Designing a nanobody against an archaeal DUF371 protein

The target is a DUF371 domain-containing protein from an Archaeoglobi archaeon, and the site is a surface of loops and strands. Every structure and binding effect described here is computed, and none has been measured.

Target sequence: MIRIRARGHENIRATHRTTLEITKDEACTPRGDCIVAVSSDRSARDLNDELREPQWLRVVLRVPSGKKEIIEGFYPGHELTDERSIVLRKSDFICGRTLMIRCSKSAGDLSRDFVKELQKGAEVEIEIISLS

Starting nanobody: QVQLVESGGGLVQAGGSLRLSCAASGRTGDIYKDGWFRQAPGKEREFVAAIRVSTGIEYYADSVKGRFTISRDNAKNTVYLQMNSLKPEDTAVYYCAALVRISRRNPDEYYLYWGQGTQVTVSS

A model of the two together, with the target as the first chain:
């Protein structure tokens, strides 16, 4: 199990229909409509030594109120090289920031109540769990 | 573009063996990993086995370790799955997949290609 700490931000929109992004950047603008967490303590590159085999993953996002979001997807076994971001995609496009493809949810699929918590700058705990 | 064609599926009794083949064509020099997935009716497509082209490192799902062997003929760009000691639980459509680098300028970008699938049925 991998744990990541991050935060929400007032400019999070979380409206992107096909992607979801977690970034080490400390802020975002409303144009970054895939971003759901900032100030991440880990990037894709930081996960590279912990993930080698192609496998299904579950990502759980938690905020202090007790609300959570669960996203499942497939890590295809490519190299994780990006120094800033982790991206979840509904599509099959893979780059060095892509943790998972064929994801069950994008940023736009998060509940609006969860997004409101993110917009208050809440702490976000992120867990990555291997499913097989 | 890469095209993947599976063959070798069929009906076999429990305890038996099958060998699957997947021939890749097109821009095959950019394949990073290829391998096998399977999907049983009503279940998610699951990983079976993969091989890293440049190193030959093999990866297996726990459910098939010791029974299935992946191998690759790099000259022919063909990946094989030798399936021994087959169980009814191995019944599924088996898909070949290839993780292919898109461009040398951006070597960390890939696309995942899938074959059409080949049915494997293991009877009791």
């Amino acid at each position: 199990m991998i744990r990541i700490r991050a935060r929400g931000h007032e400019n999070i929109r979380a409206t992107h229909r096909t992607t979801l992004e977690i970034t080490k950047d400390e802020a975002c603008t409303p144009r970054g409509d895939c971003i759901v967490a900032v100030s991440s303590d880990r990037s894709a590159r930081d996960l590279n030594d912990e993930l080698r085999e192609p496998q299904w993953l579950r990502v759980v996002l938690r905020v202090p109120s007790g609300k959570k979001e669960i996203i499942e997807g497939f890590y295809p076994g490519h190299e994780l090289t990006d120094e800033r971001s982790i991206v979840l995609r509904k599509s099959d496009f893979i780059c060095g920031r892509t943790l998972m493809i064929r994801c069950s949810k994008s940023a736009g699929d998060l509940s609006r109540d969860f997004v409101k918590e993110l917009q208050k700058g809440a702490e976000v705990e992120i867990e990555i769990i291997s499913l097989s | 573009q890469v095209q993947l064609v599976e063959s070798g599926g069929g009906l076999v009794q429990a305890g038996g063996s099958l060998r699957l083949s997947c021939a890749a064509s097109g821009r095959t020099g950019d394949i990073y990993k290829d391998g096998w997935f399977r999907q049983a009716p009503g279940k998610e497509r699951e990983f079976v086995a993969a091989i890293r082209v440049s190193t030959g490192i093999e990866y297996y799902a726990d459910s098939v370790k010791g029974r299935f062997t992946i191998s690759r003929d790099n000259a022919k760009n063909t990946v094989y799955l030798q399936m021994n000691s087959l169980k009814p639980e191995d019944t599924a459509v088996y898909y070949c997949a290839a993780l292919v680098r898109i461009s040398r300028r951006n070597p960390d970008e890939y696309y995942l290609y899938w074959g059409q699938g080949t049915q494997v049925t293991v009877s009791s």

Numbering is sequential along each chain and follows no antibody scheme. The site includes target strand residues W56 and F74 and target loops around R52 to P54, P76 to T81 and D92 to G96. The nanobody meets it with its framework and its three binding loops, CDR1 to CDR3. Each mutant is compared with the parent sequence, the best design so far.

What happens with Y59A in CDR2 plus Y110R and Y111N in CDR3?

Prediction: The mutant is expected to be a weaker binder. In the parent, Y59 rests on target R52 and E53, and Y111 grazes target D92. Binder Y110 lies against target H78 and I94 and shares a backbone hydrogen bond with the latter. Losing three rings may cost useful packing, but the mutant has no reliable placement and no single swap can be blamed. The parent stays.

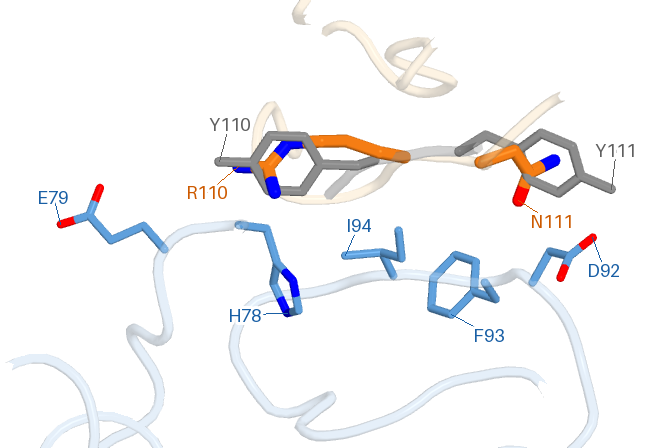
Y110R and Y111N near target H78, D92, F93 and I94, with old side chains gray, new ones orange and target residues blue. Throughout, dashed lines are the polar contacts of just the one model drawn; the discussion ignores those that don't recur across predictions.

How do the CDR3 swaps I102L and D108G fare?

Prediction: They are expected to reduce affinity and are dropped. Binder I102 originally touches target F93, while binder D108 hydrogen-bonds to target T81 and, backbone to backbone, to target G96. Glycine removes a side chain and may loosen the loop, though the new contacts are uncertain.

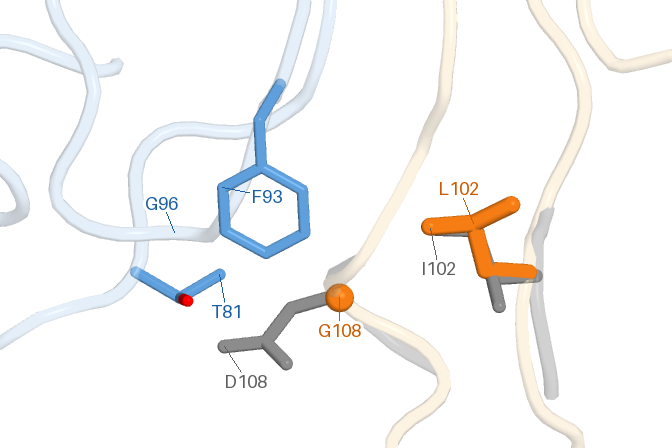
D108G and I102L beside target T81, F93 and G96.

What does Y110H do alone?

Prediction: This mutant is predicted to bind more weakly, so tyrosine stays. No dependable binding position emerges. Histidine is smaller and more polar, and plausibly covers target H78 and I94 less well.

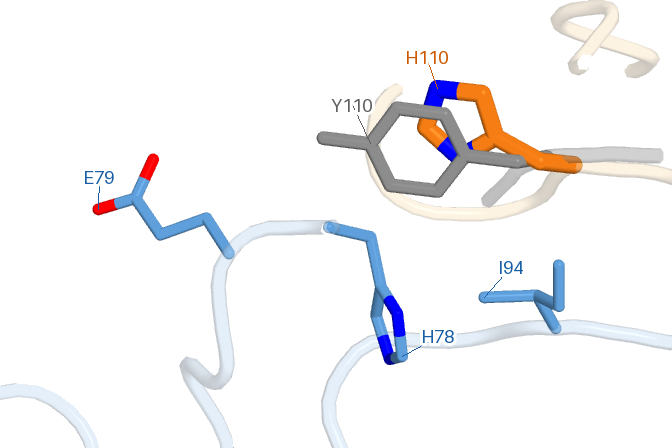
Y110H with target H78, E79 and I94.

What follows from L99S, D108Y and Y110V in CDR3?

Prediction: The modelled interface deteriorates sharply, and the swaps are discarded. Serine shortens a side chain that lay on target P76 and H78, valine removes the ring beside target I94, and tyrosine adds bulk near target T81 and G96. Any of these could contribute, and the mutant cannot be placed with confidence.

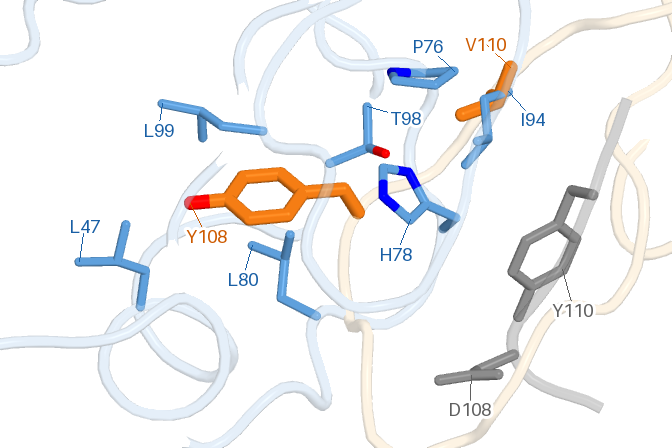
Y110V and D108Y, laid onto the parent's pose, with target P76, H78, L80 and I94.

What is the effect of L99M, R105S and L112M in CDR3?

Prediction: The combination is expected to enhance affinity. Binder position 99 trades target P76 for I94 while keeping target H78. Binder L112 only brushed the surface, whereas M112 nestles against target D92 and I101 and forms a backbone hydrogen bond with that aspartate. Binder position 105 makes no lasting contact either way.

Elsewhere, framework W114 gains contact with target R102. The binder also loses its R52 salt bridge to target E79, its D108 backbone bond to target G96 and its Y110 contact with target H78. Flexible methionines may let the loop settle differently, although no swap is isolated. All three enter the parent sequence.

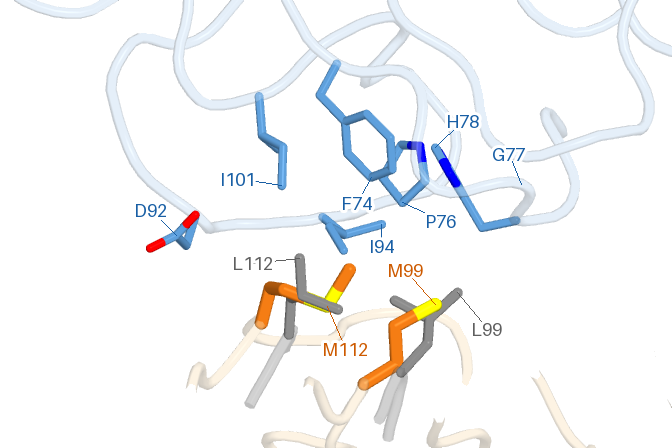
L112M and L99M among target P76, H78, D92, I94 and I101.

How does this parent respond to Y110R?

Prediction: The swap is computed to be strongly unfavorable and is not kept. Tyrosine lies against target I94 and pairs with its backbone, while the arginine mutant finds no convincing position. A flexible, charged side chain probably suits this nonpolar neighbour poorly.

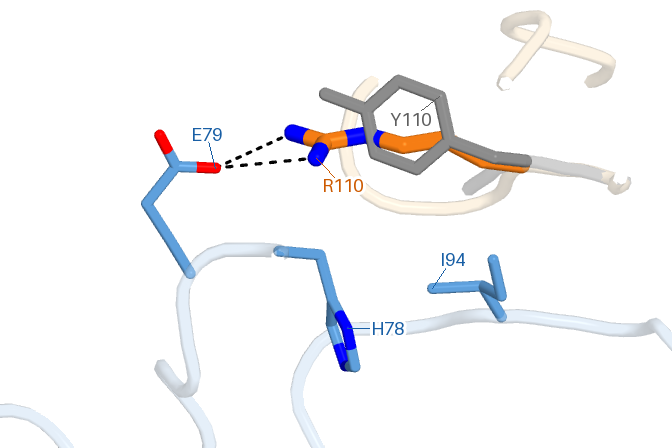
Y110R beside target H78, E79 and I94.

What about D108A, Y110N and Y111F together?

Prediction: A much weaker binder is expected, so the parent stands. Binder D108 now only skims the target, but Y110 engages target I94 and Y111 leans on target D92 and F93. Replacing the ring at 110 with a small amide is a plausible cause, though the swaps are inseparable and the new geometry is unresolved.

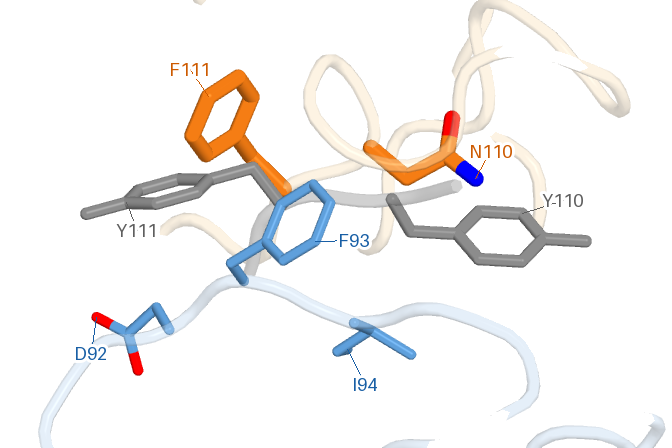
Y111F and Y110N, laid onto the parent's pose, with target D92, F93 and I94.

Where do Y59W, E109I and Y110I lead?

Prediction: The mutant is predicted to bind far more weakly and is set aside. In the parent, Y59 grazes target E53, E109 touches target F93 and Y110 covers target I94. No trustworthy complex emerges. Hydrophobicity alone may be insufficient at 110, but the other swaps could also be responsible.

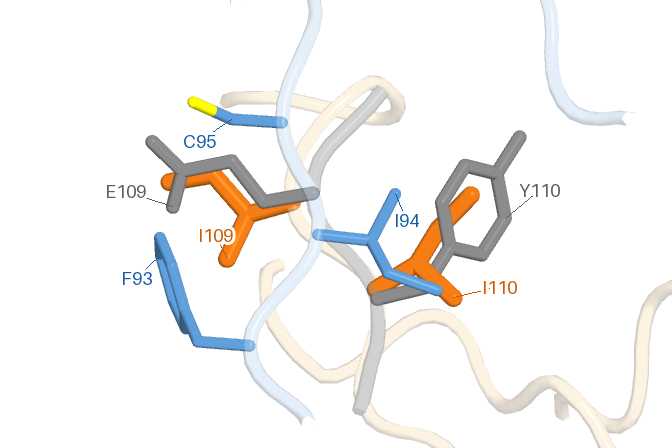
Y110I and E109I near target F93, I94 and C95.

What comes of N106R, E109Y and Y110F in CDR3?

Prediction: The modelled interface improves. Binder Y109 reaches target F93 and C95, where glutamate met only F93. Binder F110 retains both the packing and the backbone bond with target I94, suggesting that the hydroxyl is dispensable, while position 106 has no steady contact before or after. Broader nonpolar coverage may explain the gain, but the credit belongs to the set. All three are carried forward.

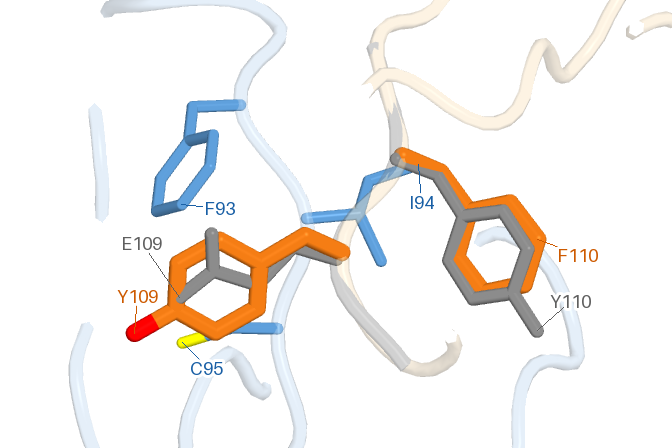
Y110F and E109Y with target F93, I94 and C95.

What does I102L do by itself?

Prediction: It is expected to reduce affinity, so isoleucine remains. Both side chains touch target F93, and the contacts do not explain the difference. The position of the side chain's branch may matter for loop shape.

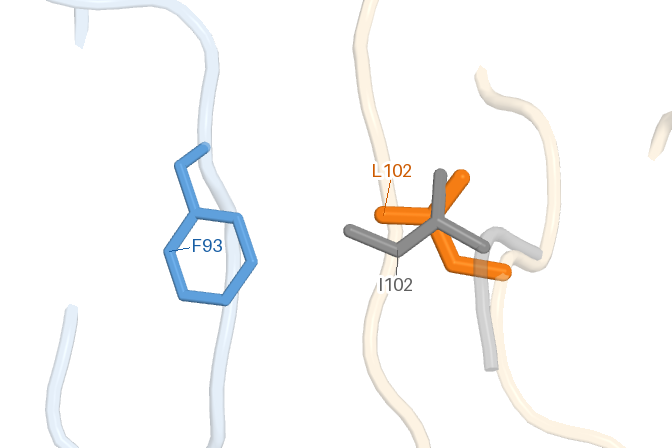
I102L next to target F93.

How does M112Y turn out?

Prediction: The modelled interface deteriorates greatly. Methionine's contacts with target D92 and I101, including the backbone bond, give way to a tyrosine contact with target F74, and the nanobody shifts. The rigid ring probably cannot fit where methionine does. Methionine is retained.

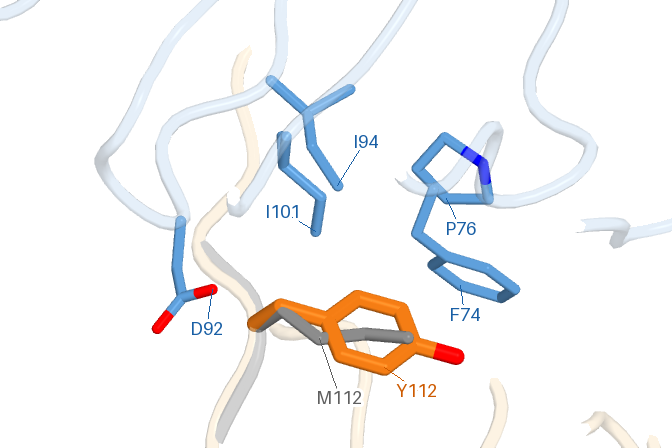
M112Y among target F74, P76, D92, I94 and I101.

What is the result of K33S in CDR1?

Prediction: The mutant is predicted to bind more tightly and becomes the parent sequence. Lysine hydrogen-bonded to the backbone of target P76, whereas serine has no steady target partner, so contacts alone do not explain the gain. Perhaps shielding lysine's charge from water costs more than its bond repays.

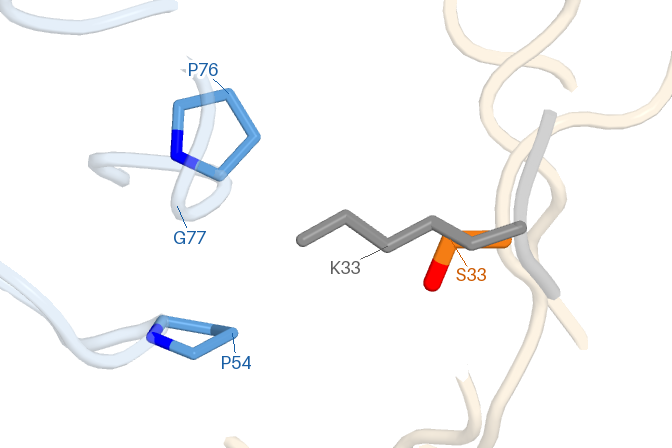
K33S near target P54, P76 and G77.

What happens with Y109W?

Prediction: Computed affinity is about the same, and the parent stays. Tryptophan meets target F93 and C95 just as tyrosine does, so the larger ring appears to add little.

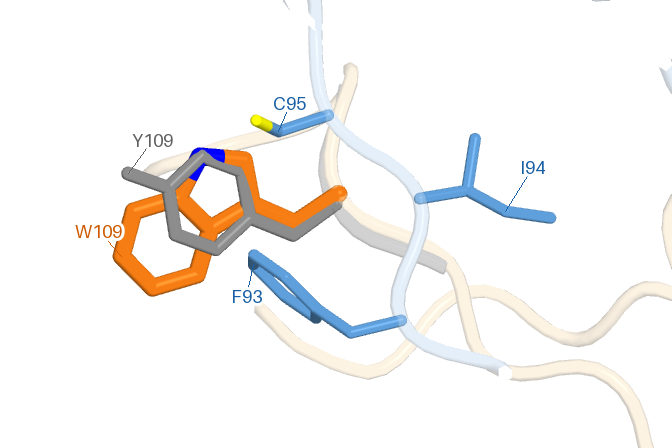
Y109W beside target F93, I94 and C95.

And with Y109F?

Prediction: The swap is computed to be roughly neutral and is not adopted here. Phenylalanine keeps the contacts with target F93 and C95, which suggests that they do not need the hydroxyl.

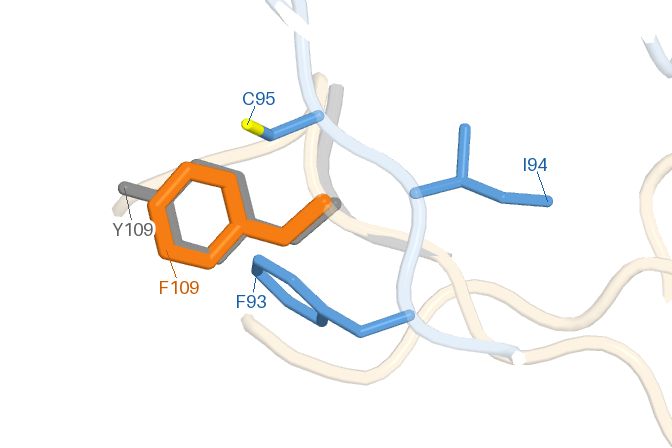
Y109F beside target F93, I94 and C95.

How do R52L in CDR2 and I102F and D108Y in CDR3 fare together?

Prediction: This is expected to be a far weaker binder, and the parent is kept. Binder R52 and D108 touch the target only lightly, while I102 sits against target F93. Two new rings might crowd the loop, and two charges disappear, but without a reliable placement the cause remains open.

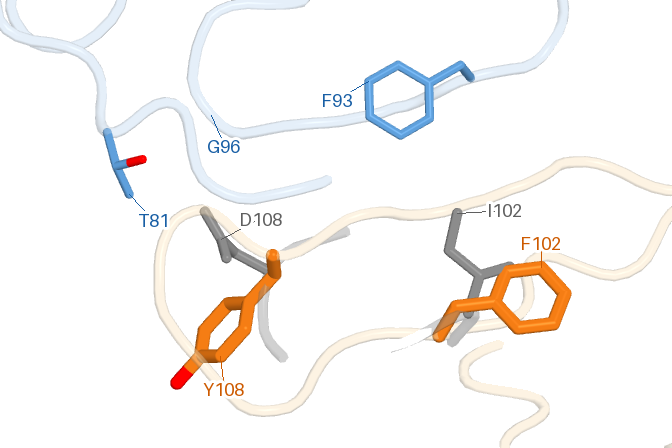
D108Y and I102F, laid onto the parent's pose, with target T81, F93 and G96.

What does Y109F do when paired with Y111M?

Prediction: The pair is computed to be favorable, and both swaps are kept. Binder F109 still covers target F93 and C95, and M111 takes over tyrosine's contacts with target D92 and F93. Since Y109F alone was neutral in the same parent, the gain probably comes from Y111M or from the pairing. The unchanged partners do not reveal why, though methionine may fit more closely.

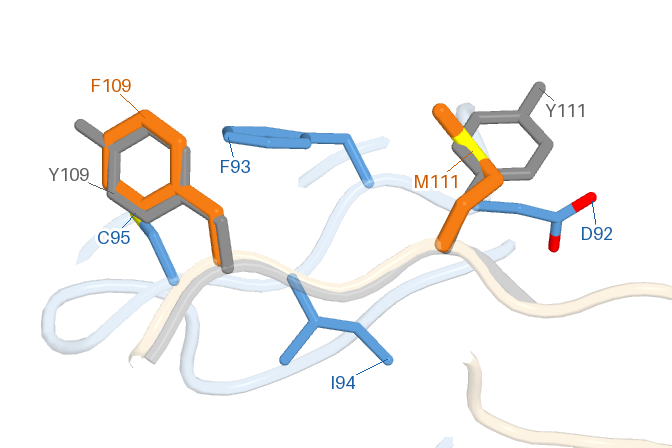
Y109F and Y111M with target D92, F93, I94 and C95.

This mutant is the best design overall and is predicted to bind far more tightly than the start, with a confidently modelled interface. It carries K33S, L99M, R105S, N106R, E109F, Y110F, Y111M and L112M.

Final nanobody: QVQLVESGGGLVQAGGSLRLSCAASGRTGDIYSDGWFRQAPGKEREFVAAIRVSTGIEYYADSVKGRFTISRDNAKNTVYLQMNSLKPEDTAVYYCAAMVRISRSRPDFFMMYWGQGTQVTVSS

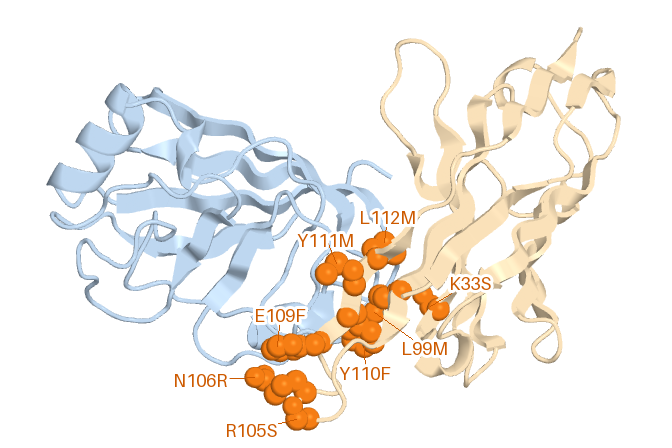
The whole final complex, with the target pale blue, the binder pale orange and side chains that differ from the start as orange spheres.

The predictions favor a binder that lays CDR3 positions 109 to 112 along target D92 to C95, with backbone hydrogen bonds from binder 110 to target I94 and from binder 112 to target D92. They favor an aromatic ring at 109, where three kinds perform alike, phenylalanine or tyrosine at 110, methionine at 111 and 112, isoleucine at 102 against target F93, and serine over lysine at 33.

Around this core, binder M99 rests on target H78 and I94. Framework F37 and F47 cover target F74, binder Y59 meets target E53 and P54, and binder W114 engages target D92 and R102, although none of these is tested alone.

The predictions argue against arginine or histidine at binder 110, tyrosine at 112 and leucine at 102. Mutants that replace binder D108 or put a small, nonaromatic residue at 110 are also all predicted to bind more weakly, but each carries other swaps, so those warnings are less certain.